The target is a hemerythrin-like domain-containing protein from an unclassified Geobacter.

Target sequence: MPLFNWKEEYSVHIEELDHHHKKFMDILNALYDDCFERDKDLSVGHKIDELIAYTKYHFVAEENFMRYVGYGQISDHLEKHEQFARKLMELKQTSNGNQLELTQELIICLGTWLLQHILEEDKRY

Starting minibinder: DEIIADMIKDILKAMDSNDKGALKLVKKLLKYLDEAEDDDDDDRDLIKFYKRVLIWLLFIYLRKNQ

In silico complex, binder last:
């Protein structure tokens, strides 16, 4: 039933970062499940706030790790982080609108980012 | 990848406006994703995610229009 299932191949071999990625999957799966409940009040604004805060926390952890290992392309990675954060802020600004449509956009945005993010990190390690 | 995400966004807008073309766009993108999945590349999980999302959006669209 969940939209994402954790696979061992998603591991970046850093326990803290793996924990963050699993948390994003949990949030995504919960959003997806909420869309199937007819009586569920989809209040997406609070969930976007939680995501924004957790995303910034996760990005700090990744940036610290990249600096620790001397990763040379950190500026490109930071730019991708800012793009995702900007998308979340845009969705937040429209969070009083159609809650189902906003939830759908959030699921697509988060899922796309998360999978590309994991695959990109696997490639660099 | 960004192209596929943009196509899905267009499908969402068509579905919100109850555009009958939305169903045609879903079918076209599903066929494209089936052909892309046959390639043995790193995008396989992302393609599977998009296929599940499109099927899910189709179910919601059909329910909404009953």
């Amino acid at each position: 039933m969940p939209l994402f299932n954790w696979k061992e191949e998603y591991s970046v071999h850093i326990e803290e970062l793996d924990h963050h990625h699993k948390k994003f999957m949990d949030i995504l799966n919960a959003l997806y499940d909420d869309c199937f409940e007819r009586d569920k009040d989809l209040s997406v604004g609070h969930k976007i706030d939680e995501l924004i805060a957790y995303t910034k926390y996760h990005f700090v952890a990744e940036e610290n790790f990249m600096r620790y290992v001397g990763y040379g392309q950190i500026s490109d990675h930071l730019e991708k982080h800012e793009q995702f954060a900007r998308k979340l802020m845009e969705l937040k600004q429209t969070s009083n609108g159609n809650q189902l449509e906003l939830t759908q956009e959030l699921i697509i945005c988060l899922g796309t980012w998360l999978l590309q993010h994991i695959l990109e990190e696997d490639k660099r390690y | 990848d960004e192209i596929i995400a943009d196509m899905i966004k267009d499908i969402l807008k068509a579905m919100d406006s109850n555009d009958k073309g939305a169903l045609k766009l879903v079918k076209k993108l599903l066929k494209y994703l089936d052909e892309a999945e046959d390639d043995d590349d790193d995008d396989r999980d992302l393609i599977k995610f998009y296929k599940r999302v499109l099927i899910w959006l189709l179910f919601i669209y059909l329910r909404k229009n009953q």

All structures and outcomes here are computed rather than measured, so real binding may differ.

## Trial 1: Leu12, Asp45, Phe49 and Tyr50

The binder takes four edits: Leu12 to Met in helix 1, and Asp45 to Phe, Phe49 to Leu and Tyr50 to Val in helix 3. On the target, Leu12 touches Gln104, Asp45 pairs with Lys7 and hydrogen bonds to Tyr10, Phe49 nestles among Leu3, Phe4, Gly111 and Leu115, and Tyr50 hydrogen bonds to Thr112.

The result is a predicted loss, so the starting design stays. The variant cannot be placed reliably, and no single edit can be blamed.

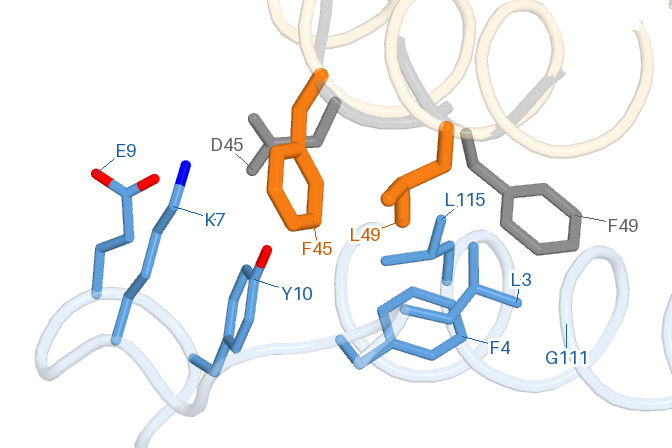
Binder Phe49 to Leu and Asp45 to Phe are overlaid on the earlier pose near target Phe4, Lys7 and Tyr10, with old side chains gray, new ones orange and target residues blue. Here and below, any dashes link polar atoms that lie close in one sampled model; the description keeps to bonds found in a majority of the models.

## Trial 2: Leu12, Phe49, Leu57 and Ile60

Here the binder edits are Leu12 to Met, Phe49 to Ala, Leu57 to Ala and Ile60 to Val. Besides the contacts of Leu12 and Phe49, this involves helix 3's Leu57, against target Gln104, and Ile60, which grazes target Leu100 and Gln104.

A predicted loss rules the set out, and the pose is uncertain. Shrinking three side chains on one helix plausibly removes too much nonpolar surface.

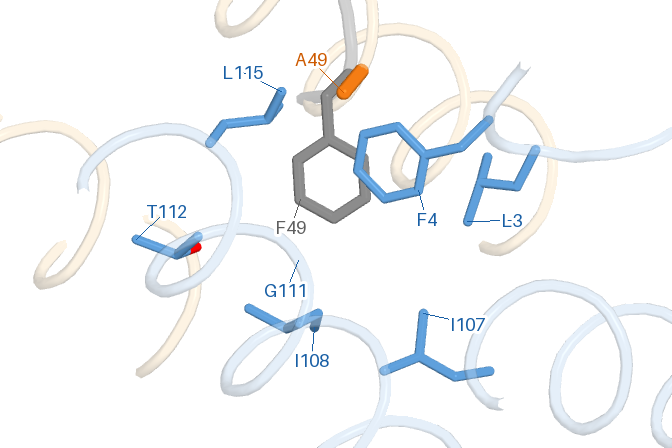
Binder Phe49 to Ala is overlaid on the earlier pose beside target Leu3, Phe4 and Leu115.

## Trial 3: Asp1, Asp45, Phe49 and Arg52

This trial combines binder Asp1 to Arg, Asp45 to Trp, Phe49 to Tyr and Arg52 to Ala. Asp1 brushes target Gln116, while Asp45 and Phe49 sit as before. Arg52, in helix 3, hydrogen bonds to the backbone of target Pro2 and Leu3.

The combination is dropped after a predicted loss, with no dependable pose. Losing the polar contacts of Asp45 and Arg52 could matter, as could adding a hydroxyl in nonpolar surroundings.

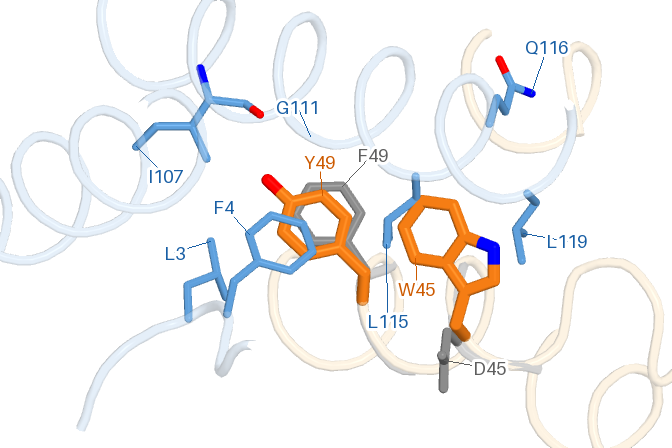
Binder Phe49 to Tyr and Asp45 to Trp are overlaid on the earlier pose near target Phe4, Leu115 and Leu119.

## Trial 4: Leu46

Binder Leu46 to Phe alters a helix 3 residue lying against target Leu115 and Gln116.

The prediction is essentially unchanged, and Leu46 stays. The ring also reaches target Leu119, while binder Arg52 loses its hydrogen bond to target Pro2. There seems to be room for bulk here, but little reward.

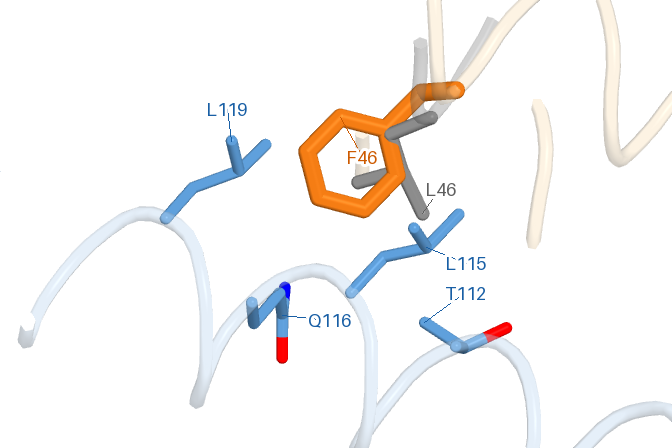
Binder Leu46 to Phe is shown with target Leu115, Gln116 and Leu119.

## Trial 5: Asp16

The edit is Asp16 to Asn in the binder's first helix, where the aspartate sits against another negative charge, target Glu101.

A predicted gain makes this the best design so far. Asn16 keeps the contact and hydrogen bonds to Glu101. The likely benefit is that an amide of similar size turns repulsion into attraction.

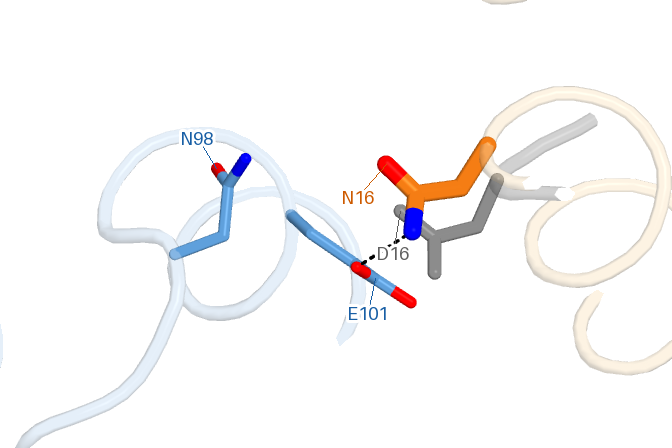
Binder Asp16 to Asn is shown with target Asn98 and Glu101.

## Trial 6: Val53

Binder Val53, in the middle of helix 3, rests on target Ile108. The edit is Val53 to Leu.

The predicted loss is large, and valine stays. No trustworthy pose emerges, but the longer side chain may be too much for a closely fitted spot.

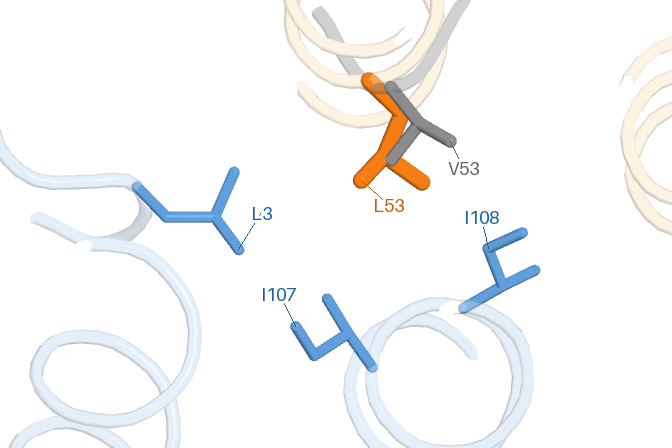
Binder Val53 to Leu is shown with target Leu3, Ile107 and Ile108.

## Trial 7: Phe49

Binder Phe49 to Met replaces the ring lodged among target Leu3, Phe4, Gly111 and Leu115.

This edit alone causes a large predicted loss and is discarded. The binder's placement becomes uncertain. Glycine leaves an opening on a helix surface, and phenylalanine probably fills it better than flexible methionine. The earlier Leu, Ala and Tyr variants agree with a preference for Phe, though each carried other edits.

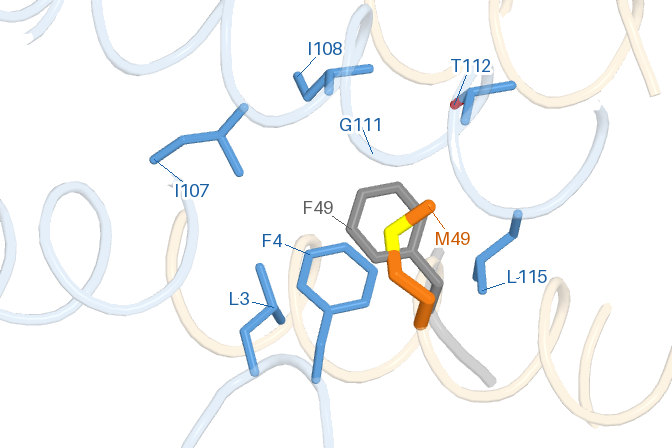
Binder Phe49 to Met is shown with target Leu3, Phe4, Gly111 and Leu115.

## Trial 8: Leu12

Next comes binder Leu12 to His, where the leucine now touches target Glu101 and Gln104.

With no real predicted change, leucine is retained. Histidine adds a contact with target Glu105 and a hydrogen bond to Gln104, suggesting that this polar patch accepts either kind of side chain.

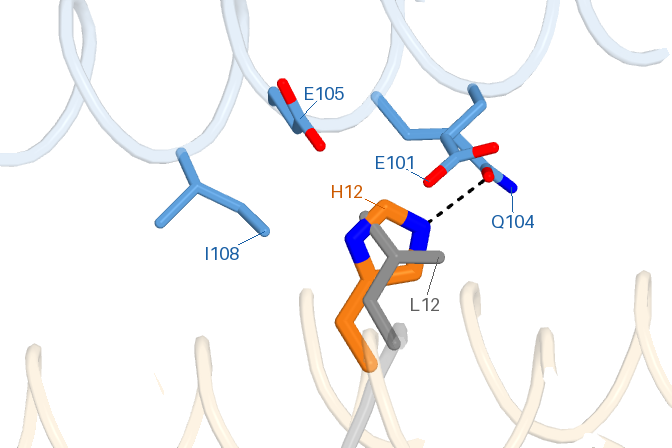
Binder Leu12 to His is shown with target Glu101, Gln104 and Glu105.

## Trial 9: Ala5, Leu46, Arg52 and Leu57

The binder receives Ala5 to Gly, Leu46 to Val, Arg52 to Tyr and Leu57 to Val. On the target, Ala5 skims Ile108 and Thr112, Leu46 meets Leu115, Arg52 hydrogen bonds to the backbone from Met1 to Leu3, and Leu57 meets Gln104.

Together they bring a large predicted loss, and none is kept. The pose is unresolved. Glycine and valine suit helices less well than the residues they replace, and tyrosine cannot match arginine's multiple hydrogen bonds, so several causes are possible.

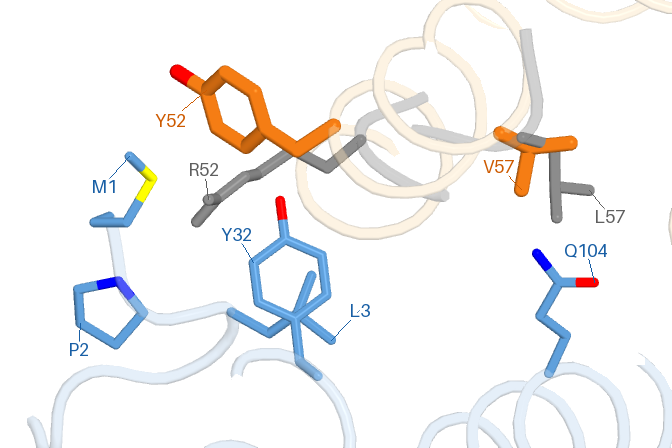
Binder Arg52 to Tyr and Leu57 to Val are overlaid on the earlier pose near target Met1, Pro2, Leu3 and Gln104.

## Trial 10: Glu2

In the binder's N-terminal loop, Glu2 forms a salt bridge with target Lys87. The edit is Glu2 to Asn.

It yields a large predicted gain and becomes the best design so far. The salt bridge disappears, Asn2 and binder Tyr50 settle against target Thr112, and binder Arg63 hydrogen bonds to the backbone of target Phe36. The binder may seat better overall, although these contacts hardly explain so large an effect.

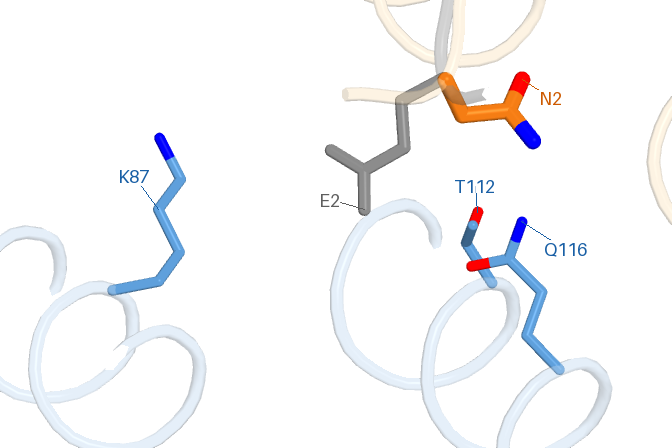
Binder Glu2 to Asn is shown with target Lys87, Thr112 and Gln116.

## Trial 11: Val53

Binder Val53 to Ala revisits the contact with target Ile108.

A large predicted loss follows, so valine remains. Alanine makes no consistent contact with the target. Since leucine also fares badly, the site seems to select for valine's size and shape.

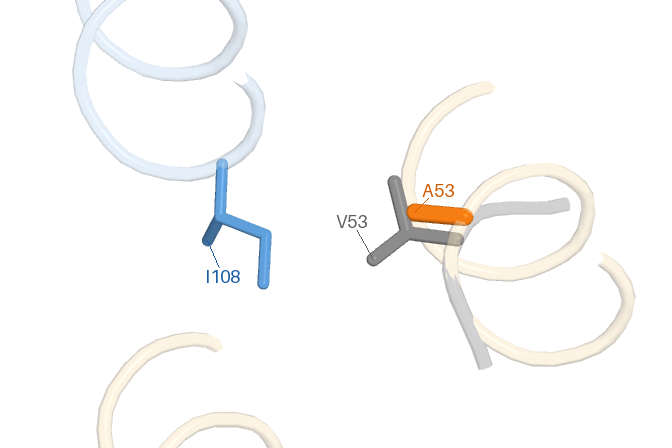
Binder Val53 to Ala is shown with target Ile108.

## Trial 12: Ile60

Binder Ile60 to Leu changes a residue late in helix 3 that only grazes target Cys35, Leu100 and Gln104.

The edit is carried forward on a predicted gain. Leu60 makes firm contact with Cys35, though binder Leu12 loses target Glu101 and binder Val53 loses target Ile108. Branching farther from the backbone probably helps leucine reach the cysteine, and it also suits a helix.

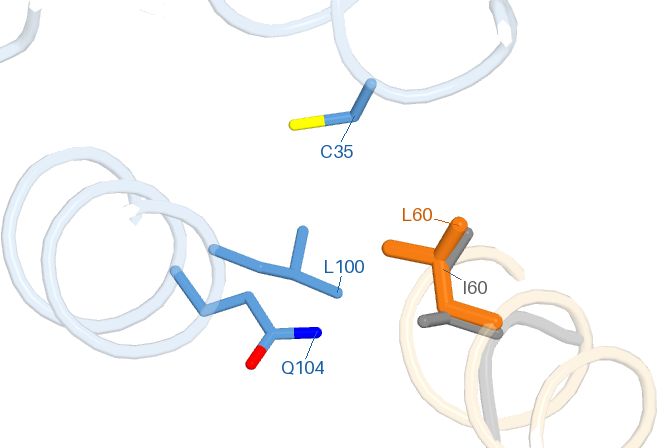
Binder Ile60 to Leu is shown with target Cys35, Leu100 and Gln104.

## Trial 13: Ala5, Lys9, Leu30 and Trp56

The binder edits are Ala5 to Glu, Lys9 to Leu, Leu30 to Ile and Trp56 to Met. In helix 1, Ala5 skims target Ile108 and Thr112, and Lys9 leans on Ile108. Leu30, in helix 2, has no regular target contact. Trp56, in helix 3, spans target Tyr32, Cys35, Phe36, Gln104 and Ile107.

The set gives a predicted gain and is now the best design so far. On the target, Glu5 forms a salt bridge with Lys87 and touches Thr112, Leu9 covers Glu105, Ile108 and Cys109, and Met56 keeps all of tryptophan's partners except Gln104. Ile30 stays off the interface, and Val53 regains target Ile108. A better anchored helix 1 is a plausible reason, but no edit is isolated.

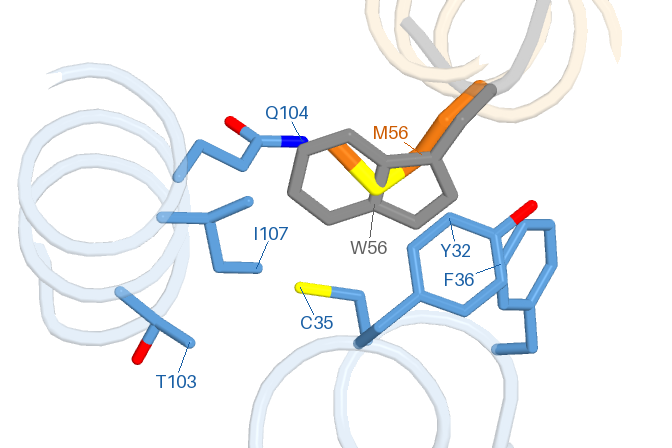
Binder Trp56 to Met is shown with target Tyr32, Cys35, Phe36 and Ile107.

## Trial 14: Asp39

Binder Asp39 to Lys reverses a charge in helix 2 that has no lasting contact with the target.

The edit is neutral in the prediction and is not adopted. Lysine finds no partner either, which probably explains the indifference.

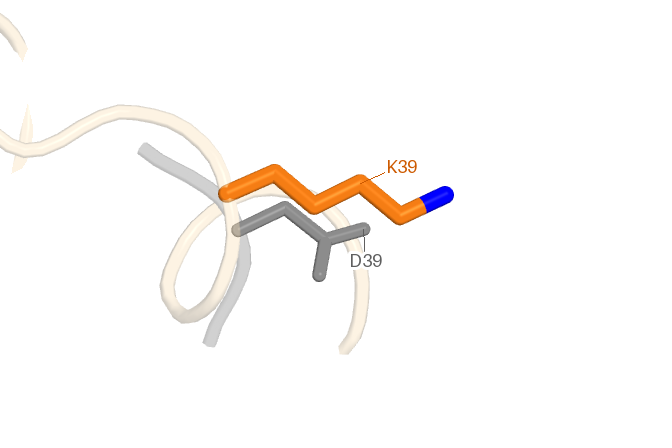
Binder Asp39 to Lys is shown, with no target residue close enough to draw.

## Trial 15: Ile8

Binder Ile8 to Val shortens a helix 1 side chain resting on target Ile108.

Little changes in the prediction, so isoleucine stays. Valine keeps the contact, and binder Phe49 now touches Ile108 too, so the missing carbon seems dispensable.

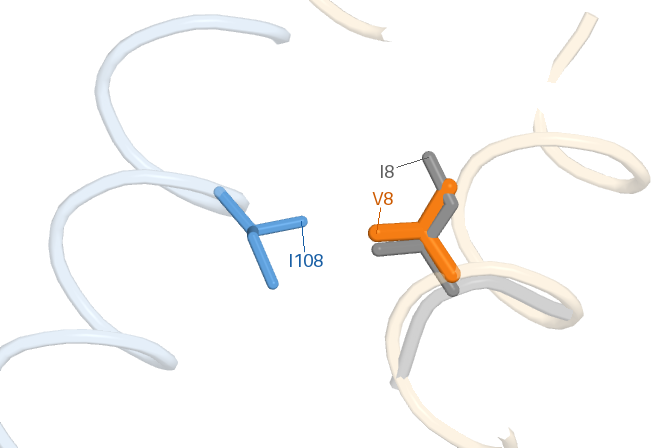
Binder Ile8 to Val is shown with target Ile108.

## Trial 16: Tyr50

Binder Tyr50 lies against target Thr112 and hydrogen bonds to it. Tyr50 to Phe removes the hydroxyl.

The predicted outcome is about level, and tyrosine is kept. The ring still meets Thr112, now joined by binder Leu46 and Phe49. The hydrogen bond apparently adds little, or the extra packing makes up for it.

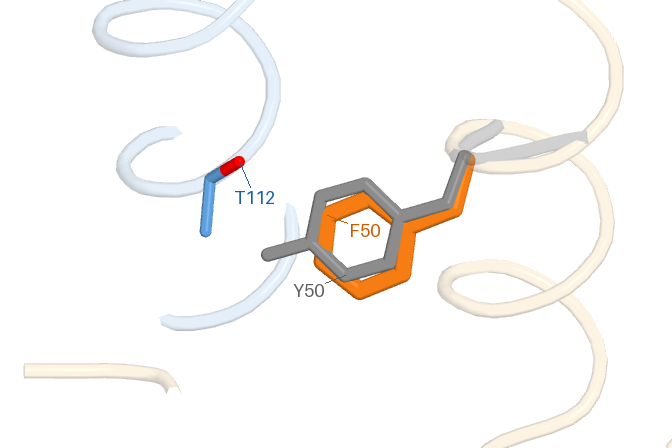
Binder Tyr50 to Phe is shown with target Thr112.

## What the predictions favor

The best design comes from trial 13 and carries Asn2, Glu5, Leu9, Asn16, Ile30, Met56 and Leu60. It shows a large predicted gain over the start, with a confidently modelled interface.

Final sequence: DNIIEDMILDILKAMNSNDKGALKLVKKLIKYLDEAEDDDDDDRDLIKFYKRVLIMLLFLYLRKNQ

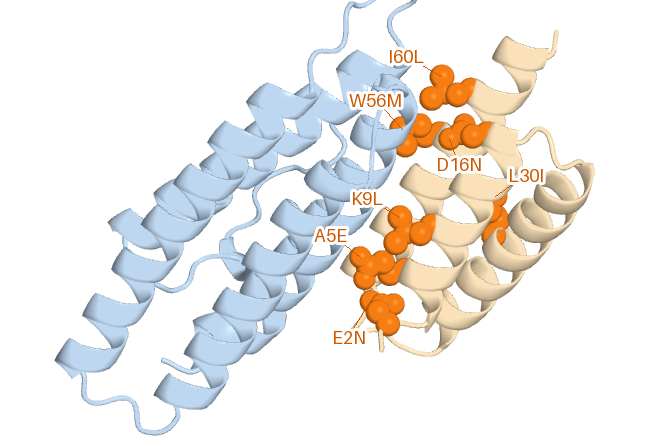
The final complex shows the target in pale blue and the binder in pale orange, with side chains that differ from the start as orange spheres.

The predictions favor a nonpolar face on binder helix 3, with Phe49 over target Gly111 and its neighbors, and Val53 against target Ile108. Farther along, binder Met56 and Leu60 cover target Cys35 and Phe36, with Leu preferred to Ile at 60. Helix 1 adds Ile8 and Leu9 around target Ile108, and Glu5 opposite target Lys87, though Glu5, Leu9 and Met56 are supported only as a group.

At the edges, the predictions favor neutral Asn at binder positions 2 and 16. The links from binder Asp45 to target Lys7 and Tyr10, and from binder Arg52 to the target's N-terminal backbone, look worth keeping but are never tested alone. Binder positions 8, 12, 39, 46 and 50 tolerate the single edits tried. The things to avoid are replacing Phe49, enlarging or shrinking Val53, and setting an acid against target Glu101.